Antibody Fv designs against a DUF2493 domain-containing protein

Target, a DUF2493 domain-containing protein: MKVGIVGGDSSYINIVDEILDKLIKDSGVYLFTMFSAGIKGSIHTEPSLAQQYSALRGIPCVRKEYTSLDKLIQGICKEVDYLIILNDKSQPIKRLFMSYKQTGKHGSIIEI

Starting Fv, with heavy (HC) and light (LC) chains each numbered sequentially: VH: DVQLQESGPSLVKPSQTLSLTCSVTGDSITNMYVSWIRKFPGNRLEYMGYVAPFGDTYYNPSLKSRISITRDTSKNQYYLDLNSVTTEDTATYYCANPILRYWGQGTLVTVSA VL: DIVLTQSPATLSVTPGNSVSLSCRASQSINNFLHWYQQKSHESPRLLIKAASTLVSGIPSRFSGSGSGTDFTLSINSVETEDFGMYFCQQHKDKNYTFGGGTKLEIK

Folding the sequences together gives this model.
Amino acid sequence: MKVGIVGGDSSYINIVDEILDKLIKDSGVYLFTMFSAGIKGSIHTEPSLAQQYSALRGIPCVRKEYTSLDKLIQGICKEVDYLIILNDKSQPIKRLFMSYKQTGKHGSIIEI
Amino acid sequence: DVQLQESGPSLVKPSQTLSLTCSVTGDSITNMYVSWIRKFPGNRLEYMGYVAPFGDTYYNPSLKSRISITRDTSKNQYYLDLNSVTTEDTATYYCANPILRYWGQGTLVTVSA
Amino acid sequence: DIVLTQSPATLSVTPGNSVSLSCRASQSINNFLHWYQQKSHESPRLLIKAASTLVSGIPSRFSGSGSGTDFTLSINSVETEDFGMYFCQQHKDKNYTFGGGTKLEIK
Repeated sequence: MKVGIVGGDSSYINIVDEILDKLIKDSGVYLFTMFSAGIKGSIHTEPSLAQQYSALRGIPCVRKEYTSLDKLIQGICKEVDYLIILNDKSQPIKRLFMSYKQTGKHGSIIEI
Repeated sequence: DVQLQESGPSLVKPSQTLSLTCSVTGDSITNMYVSWIRKFPGNRLEYMGYVAPFGDTYYNPSLKSRISITRDTSKNQYYLDLNSVTTEDTATYYCANPILRYWGQGTLVTVSA
Repeated sequence: DIVLTQSPATLSVTPGNSVSLSCRASQSINNFLHWYQQKSHESPRLLIKAASTLVSGIPSRFSGSGSGTDFTLSINSVETEDFGMYFCQQHKDKNYTFGGGTKLEIK
């Protein structure tokens, strides 16, 4: 199962842990791959929350870079089986939420 | 944008249950985590626990048999119940969001005979 | 429990000078540490998240550094509004713990 995380930062690491524990309990799936997405050419100083969670728990992580926000949203919707949205109410997050909802796939949204 | 406010009694007798309410405005609590924290005289802070969406809870092991955190989404409120209080439970009680970025104003509760 | 030890307990400073506050963890907590300020009769205010990330709206004279077990909050050119209590808090696990605090007071 490929799990994407968007929004937030390492402050939310324990919320991610809680969501995945519940997903294991509800679905019986134990094997996850974290999915991390970024915009090509963006400057970053820290790993994404998905990458930090992967390092903390020893879960594999796949990282993909996209050339635009539109392609990132399309890529997440295609690649991800379960999406965790840490909702800061920004326009990128709103657009992703609406697009992901149309896929009918499962996920969690947490207000931050 | 989101505001949290604690309410409840300011005085509780030993052996009784301390009951507090956190009222949330500016957003729905449906997908929100809320924590309870207390500050003792002498400035020591203690994390008490949280309630998640769907009602799952985490409690500080030091409080485990005495604490209950619940919510009512129809009222947009969270609740703290602390059983069998003693004078050592005298503190200022806060509710806060899960990363403790936004805190309520706090309510002082005194446990005294 | 992860114990956080803050030092000094009290730090007296003349406004305009710079200070550093220490927080030490009993085990490695990577960068999972927050810094809070609490002035008299106010709620705690988050200053620094994830050891070094300045929270939006917090003045740039505040900075955080460290990882593992040793962490520092720095205030460049202390202003009169900065006096109060400072707490560190770990978020490595669900049993969050706080340091005992450092009181920053006018010299």

All structures and binding effects were predicted from computer models, not measured.

1. HC Pro98→Ala + LC Phe32→Leu was expected to reduce affinity relative to the starting Fv. Alanine kept proline's contact with target Ile15. Leucine, in CDR-L1, still met target Ser10 but no longer reached Leu56. That lost hydrophobic contact was a plausible cause, although neither change was tested alone.

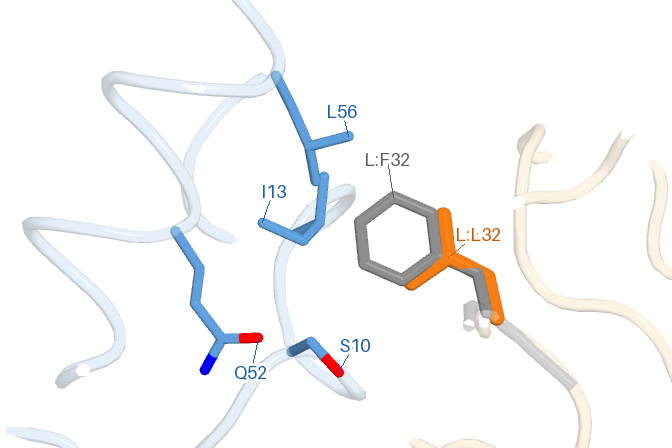
LC Phe32→Leu, with the old side chain in gray, the new one in orange, and target Ser10, Ile13, Gln52 and Leu56 in blue. Each close-up shows one of several predicted models, with close polar atoms joined by dashes; the description keeps to bonds found in a majority of the models.

2. LC Asn31→Leu + LC Phe32→Glu was predicted to reduce affinity sharply. LC Asn31 had only grazed the target, and leucine made no lasting contact. Glutamate gave up the ring's packing against target Ser10 and Leu56, while LC His34 lost its packing on target Ser11 and LC His91 its hydrogen bond to the target Ser10 backbone. A charge probably suited this partly hydrophobic patch poorly.

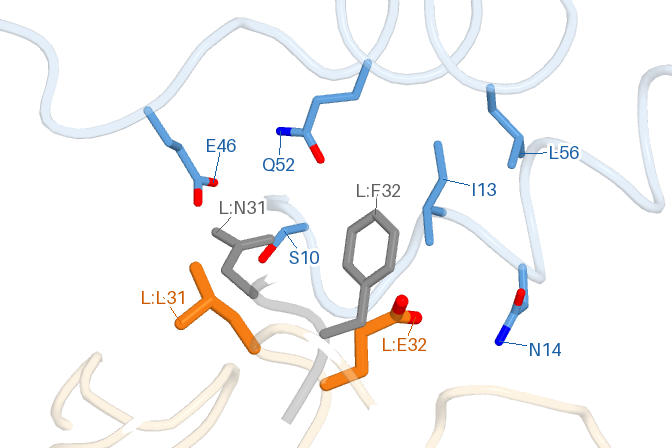
LC Asn31→Leu + LC Phe32→Glu, with target Ser10, Ile13, Glu46, Gln52 and Leu56.

3. For HC Tyr33→Trp, a large reduction in affinity was expected. Tryptophan lay against target Ile15, Glu18 and Ile110 as the CDR-H1 tyrosine had, and HC Met32 gained contact with target Glu111. The contacts did not explain the loss.

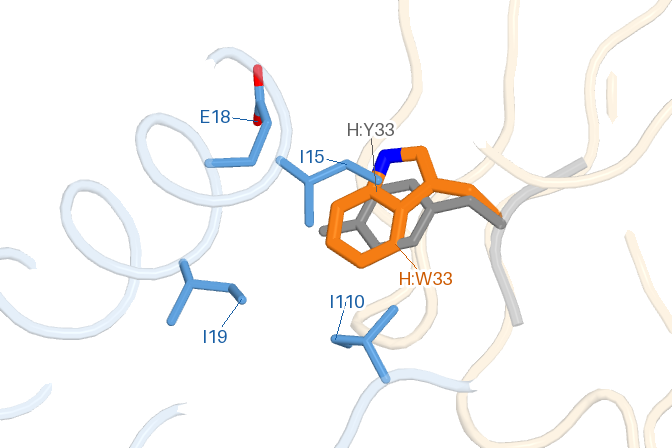
HC Tyr33→Trp among target Ile15, Glu18, Ile19 and Ile110.

4. LC Asn31→Lys + LC Phe32→Leu + LC Lys94→Thr greatly reduced predicted affinity. The Fv could not be placed reliably, so its new contacts were unknown. The changes removed both the ring that met target Ser10 and Leu56 and the CDR-L3 charge paired with target Glu18, and either could have mattered.

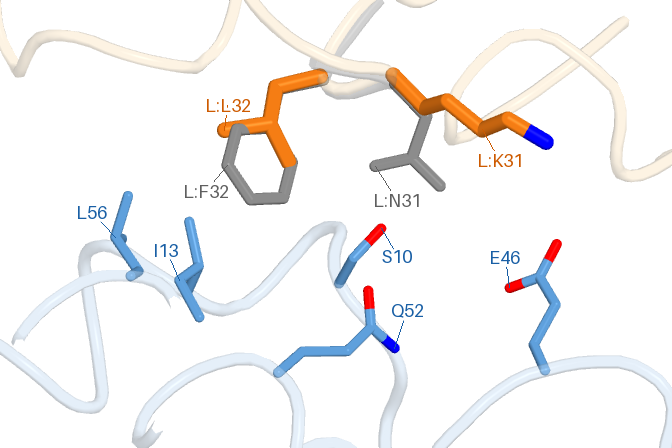
LC Asn31→Lys + LC Phe32→Leu laid onto the earlier pose, with target Ser10, Glu46, Gln52 and Leu56.

5. HC Asp27→Phe + HC Phe54→Leu + HC Asp56→Ile was expected to reduce affinity substantially, and its binding geometry was uncertain. HC Asp27 had formed a salt bridge with target Lys89, and HC Phe54 had rested on target Lys22. Removing HC Asp56 might have eased repulsion from target Glu18, but any such benefit was outweighed.

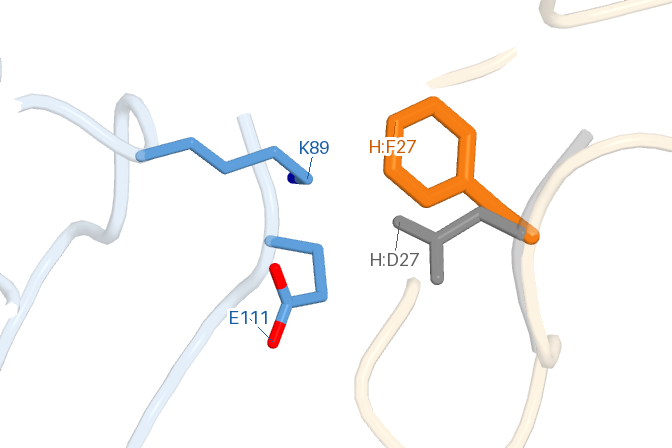
HC Asp27→Phe with target Lys89 and Glu111.

6. With HC Asn31→Ser + HC Tyr33→Met + LC Tyr96→Arg, predicted affinity was much reduced, and no dependable pose emerged. The two original CDR-H1 residues had together spanned a target helix (Ile15, Glu18) and strand (Ile109 to Glu111), whereas LC Tyr96 had only brushed target Asn14. Disturbing that span was one possible cause.

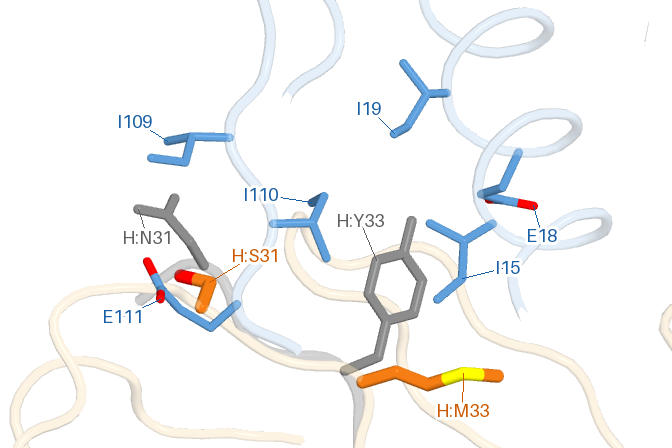
HC Asn31→Ser + HC Tyr33→Met laid onto the earlier pose, with target Ile15, Glu18, Ile109, Ile110 and Glu111.

7. HC Tyr50→Arg was expected to enhance affinity and became the current lead. In CDR-H2, a hydrogen bond to target Glu18 became a salt bridge. HC Tyr33 gained a hydrogen bond to the same glutamate, the unfavorable approach of HC Asp56 to it disappeared, and HC Pro53 settled against target Ile110. A positive charge apparently complemented this acidic part of the helix better than a hydroxyl did.

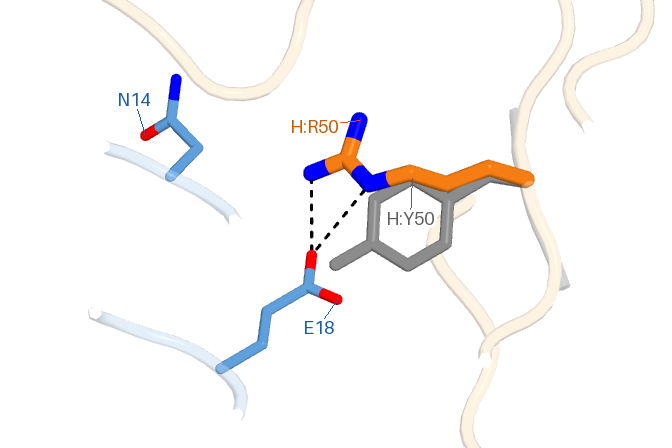
HC Tyr50→Arg with target Asn14 and Glu18.

8. Against the current lead, HC Phe54→Asp + LC His34→Tyr was predicted to reduce affinity greatly. No trustworthy pose was found. HC Phe54 had covered target Glu18 and Lys22, so aspartate may have traded packing for repulsion from the glutamate. Tyrosine may also have been too bulky where LC His34 had met target Ser11.

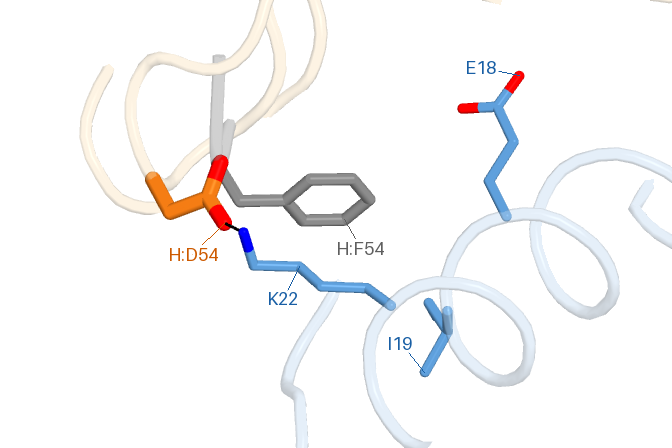
HC Phe54→Asp with target Glu18, Ile19 and Lys22.

9. HC Asn31→Met brought a steep reduction in expected affinity. Methionine retained both the packing on target Ile109 and the backbone hydrogen bond to target Glu111. Nearby, HC Asp27 lost its salt bridge to target Lys89, along with its unfavorable proximity to target Glu111. CDR-H1 may have shifted, although the contacts only partly explained so large an effect.

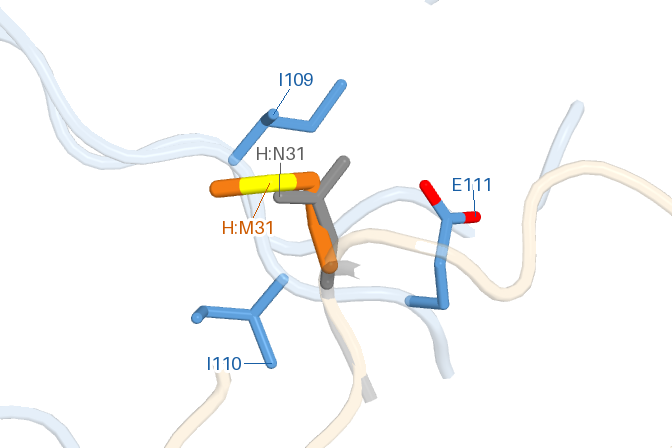
HC Asn31→Met alongside target Ile109, Ile110 and Glu111.

10. HC Pro53→Phe + LC Tyr96→Phe was expected to reduce affinity severely, and the complex could not be modelled with confidence. The CDR-H2 proline had sat against target Ile110, where a large ring might have crowded the strand or reshaped the loop. LC Tyr96 had made only glancing contact with target Asn14, but its role could not be excluded.

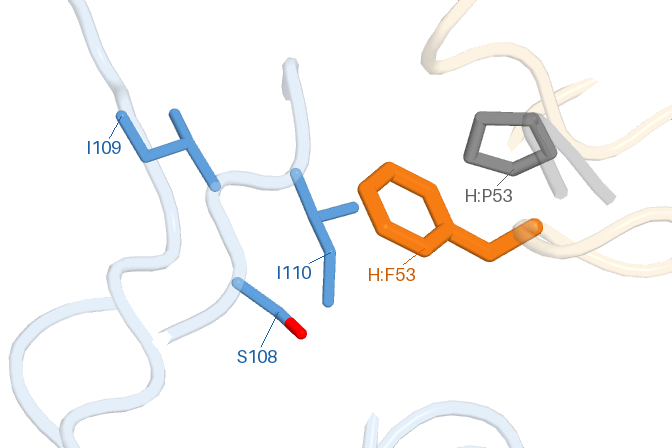
HC Pro53→Phe with target Ser108, Ile109 and Ile110.

11. LC Lys92→Phe + LC Lys94→Arg enhanced predicted affinity, and both changes joined HC Arg50 in the current lead. In the preceding lead, both CDR-L3 lysines had merely skimmed target Asn14. Arginine now packed against it and formed a salt bridge with target Asp21, while phenylalanine lightly touched target Asn14 and Leu56. LC Asp93 gained a backbone hydrogen bond to target Asn14, and HC Phe54 reached target Ile19. The charge pair plausibly helped, but the two changes were not separated.

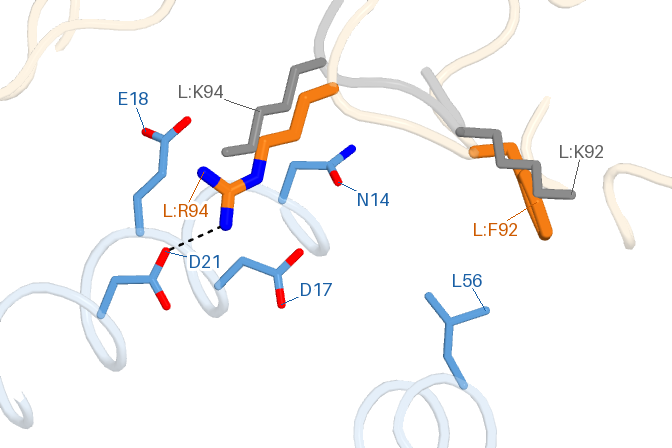
LC Lys92→Phe + LC Lys94→Arg, with target Asn14, Asp17, Glu18, Asp21 and Leu56.

12. For HC Tyr33→Glu + HC Tyr58→Phe + LC His91→Phe, the prediction was a large reduction in affinity. HC Glu33 lost the packing on target Ile15 and Ile110 and faced target Glu18 with a like charge instead of a hydrogen bond. LC Phe91 packed against target Ser10 and Ser11 but lacked histidine's hydrogen bonds to the former. HC Phe58 had no persistent contact, and the salt bridge from HC Asp27 also disappeared. Several losses probably added together.

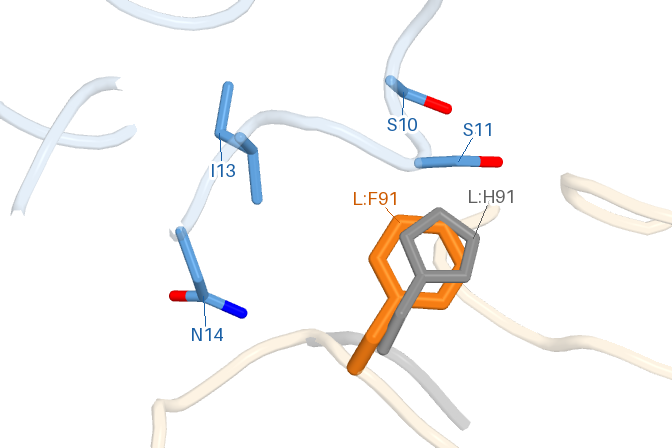
LC His91→Phe with target Ser10, Ser11, Ile13 and Asn14.

13. LC His91→Asn was expected to reduce affinity. Asparagine hydrogen-bonded to the backbone of target Ser10 and Ser11, but the packing on Ser11 and the bonds to the Ser10 side chain and target Asn14 were gone. LC His34 and LC Asp93 also lost hydrogen bonds. Despite some new packing nearby, polarity alone seemed insufficient to replace the histidine ring.

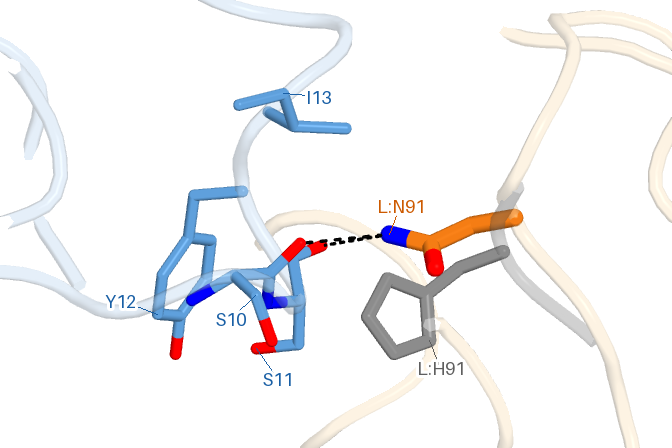
LC His91→Asn beside target Ser10, Ser11, Tyr12 and Ile13.

14. HC Tyr58→Asn + HC Ile99→Pro + LC Asn30→Thr was predicted to enhance affinity, and all three changes entered the current lead. Proline kept isoleucine's contact with target Tyr12 but not with Ile15, the other two positions remained peripheral, and LC Phe32 gained packing on target Ile13. Proline may have stiffened CDR-H3 in a useful shape, but the contacts gave no clear explanation and no change was isolated.

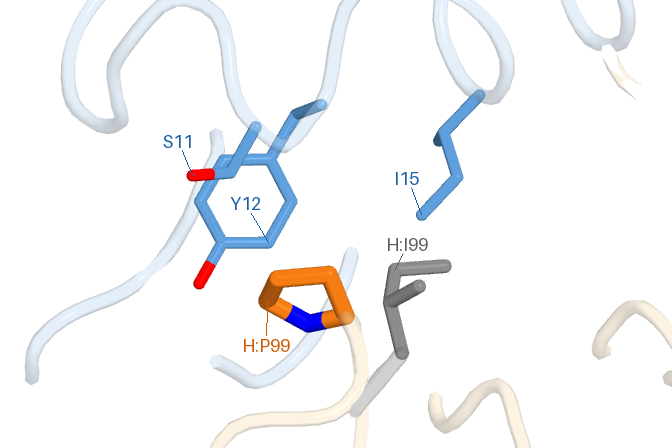
HC Ile99→Pro with target Ser11, Tyr12 and Ile15.

15. With HC Tyr33→His, expected affinity was sharply reduced. Histidine still met target Ile15 and Ile110 but made no hydrogen bond to target Glu18. HC Phe54 lost its packing on target Glu18 and Ile19, and LC His91 lost a bond to target Ser10, although LC Arg94 gained contact with target Glu18. Since the larger tryptophan had also fared poorly, the site appeared to favor tyrosine's particular size and shape.

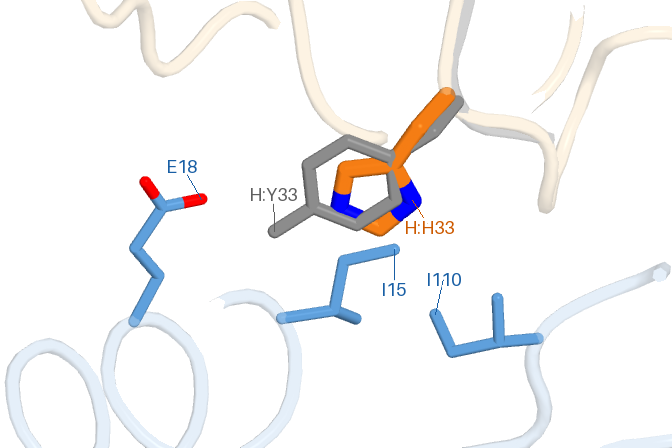
HC Tyr33→His among target Ile15, Glu18 and Ile110.

16. HC Phe54→Leu + LC Phe32→Tyr + LC Lys49→Ile was expected to reduce affinity greatly and left the pose unresolved. Isoleucine could not replace the framework lysine's salt bridge to target Asp9. The design also altered two well-packed rings, the HC one on target Glu18, Ile19 and Lys22 and the LC one on target Ser10, Ile13 and Leu56. Any of the three could have contributed.

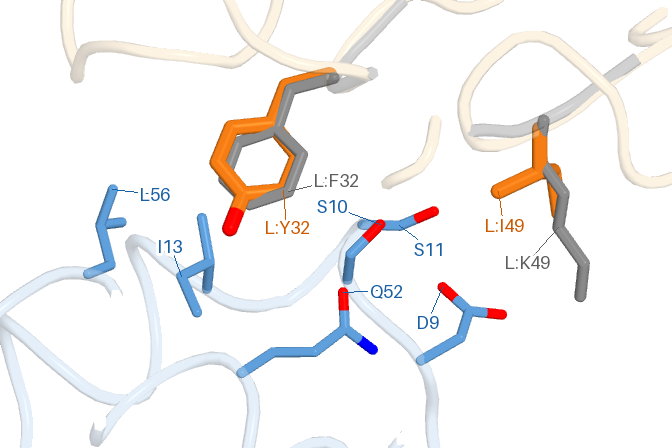
LC Phe32→Tyr + LC Lys49→Ile laid onto the earlier pose, with target Asp9, Ser10, Ile13 and Leu56.

17. HC Pro99→Ser left predicted affinity essentially unchanged, and the current lead kept proline. Serine preserved the packing on target Tyr12 and added a hydrogen bond to it. Elsewhere, new packing on target Asn14, Ile15 and Glu18 may have offset the loss of the HC Tyr33 hydrogen bond and HC Phe54 packing at that glutamate. Proline's rigidity therefore seemed dispensable.

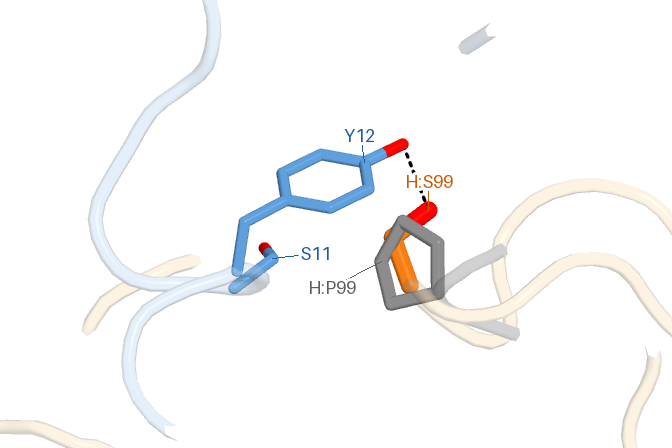
HC Pro99→Ser with target Ser11 and Tyr12.

Design 14 was the best overall, with predicted affinity greatly enhanced over the starting Fv and a confidently modelled interface. It carried HC Tyr50→Arg + HC Tyr58→Asn + HC Ile99→Pro + LC Asn30→Thr + LC Lys92→Phe + LC Lys94→Arg.

Final Fv: VH: DVQLQESGPSLVKPSQTLSLTCSVTGDSITNMYVSWIRKFPGNRLEYMGRVAPFGDTNYNPSLKSRISITRDTSKNQYYLDLNSVTTEDTATYYCANPPLRYWGQGTLVTVSA VL: DIVLTQSPATLSVTPGNSVSLSCRASQSITNFLHWYQQKSHESPRLLIKAASTLVSGIPSRFSGSGSGTDFTLSINSVETEDFGMYFCQQHFDRNYTFGGGTKLEIK

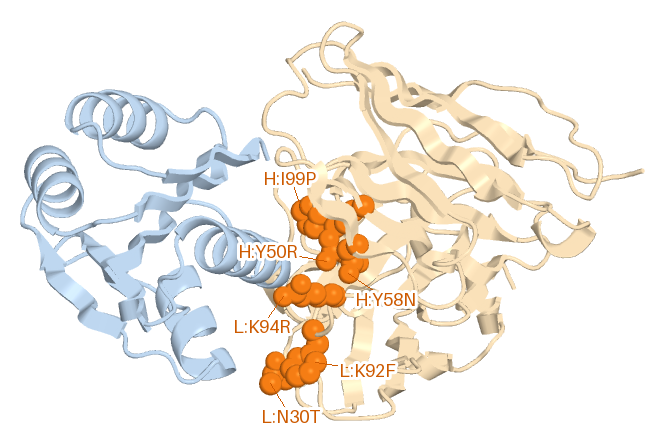
The whole final complex, with the target in pale blue, the binder in pale orange and side chains that differ from the start as orange spheres.

The predictions favored positive charges facing the target's acidic helix. In the final model, HC Arg50 paired with target Glu18, and LC Arg94 with target Asp17 and Asp21; only the first was shown to help on its own. Two further salt bridges appeared worth keeping, from LC Lys49 to target Asp9 and from HC Asp27 to target Lys89.

Around these charges, the models favored specific side chains: HC Tyr33 against target Ile15 and Ile110, HC Asn31 along the target strand, and the polar ring of LC His91 at target Ser10 and Ser11. Single changes supported all three. Evidence for the compact HC Pro53 and the hydrophobic rings of HC Phe54, LC Phe32 and LC Phe92, the last two resting on target Leu56, came only from combined changes. HC position 99 accepted either proline or serine against target Tyr12.

The predictions argued against replacing HC Tyr33, even with tryptophan or histidine, and against methionine at HC position 31. Less directly, they also disfavored shrinking the interface phenylalanines, removing the salt bridges to target Asp9 and Lys89, and adding acidic side chains near target Glu18 or the Ile13 and Leu56 patch.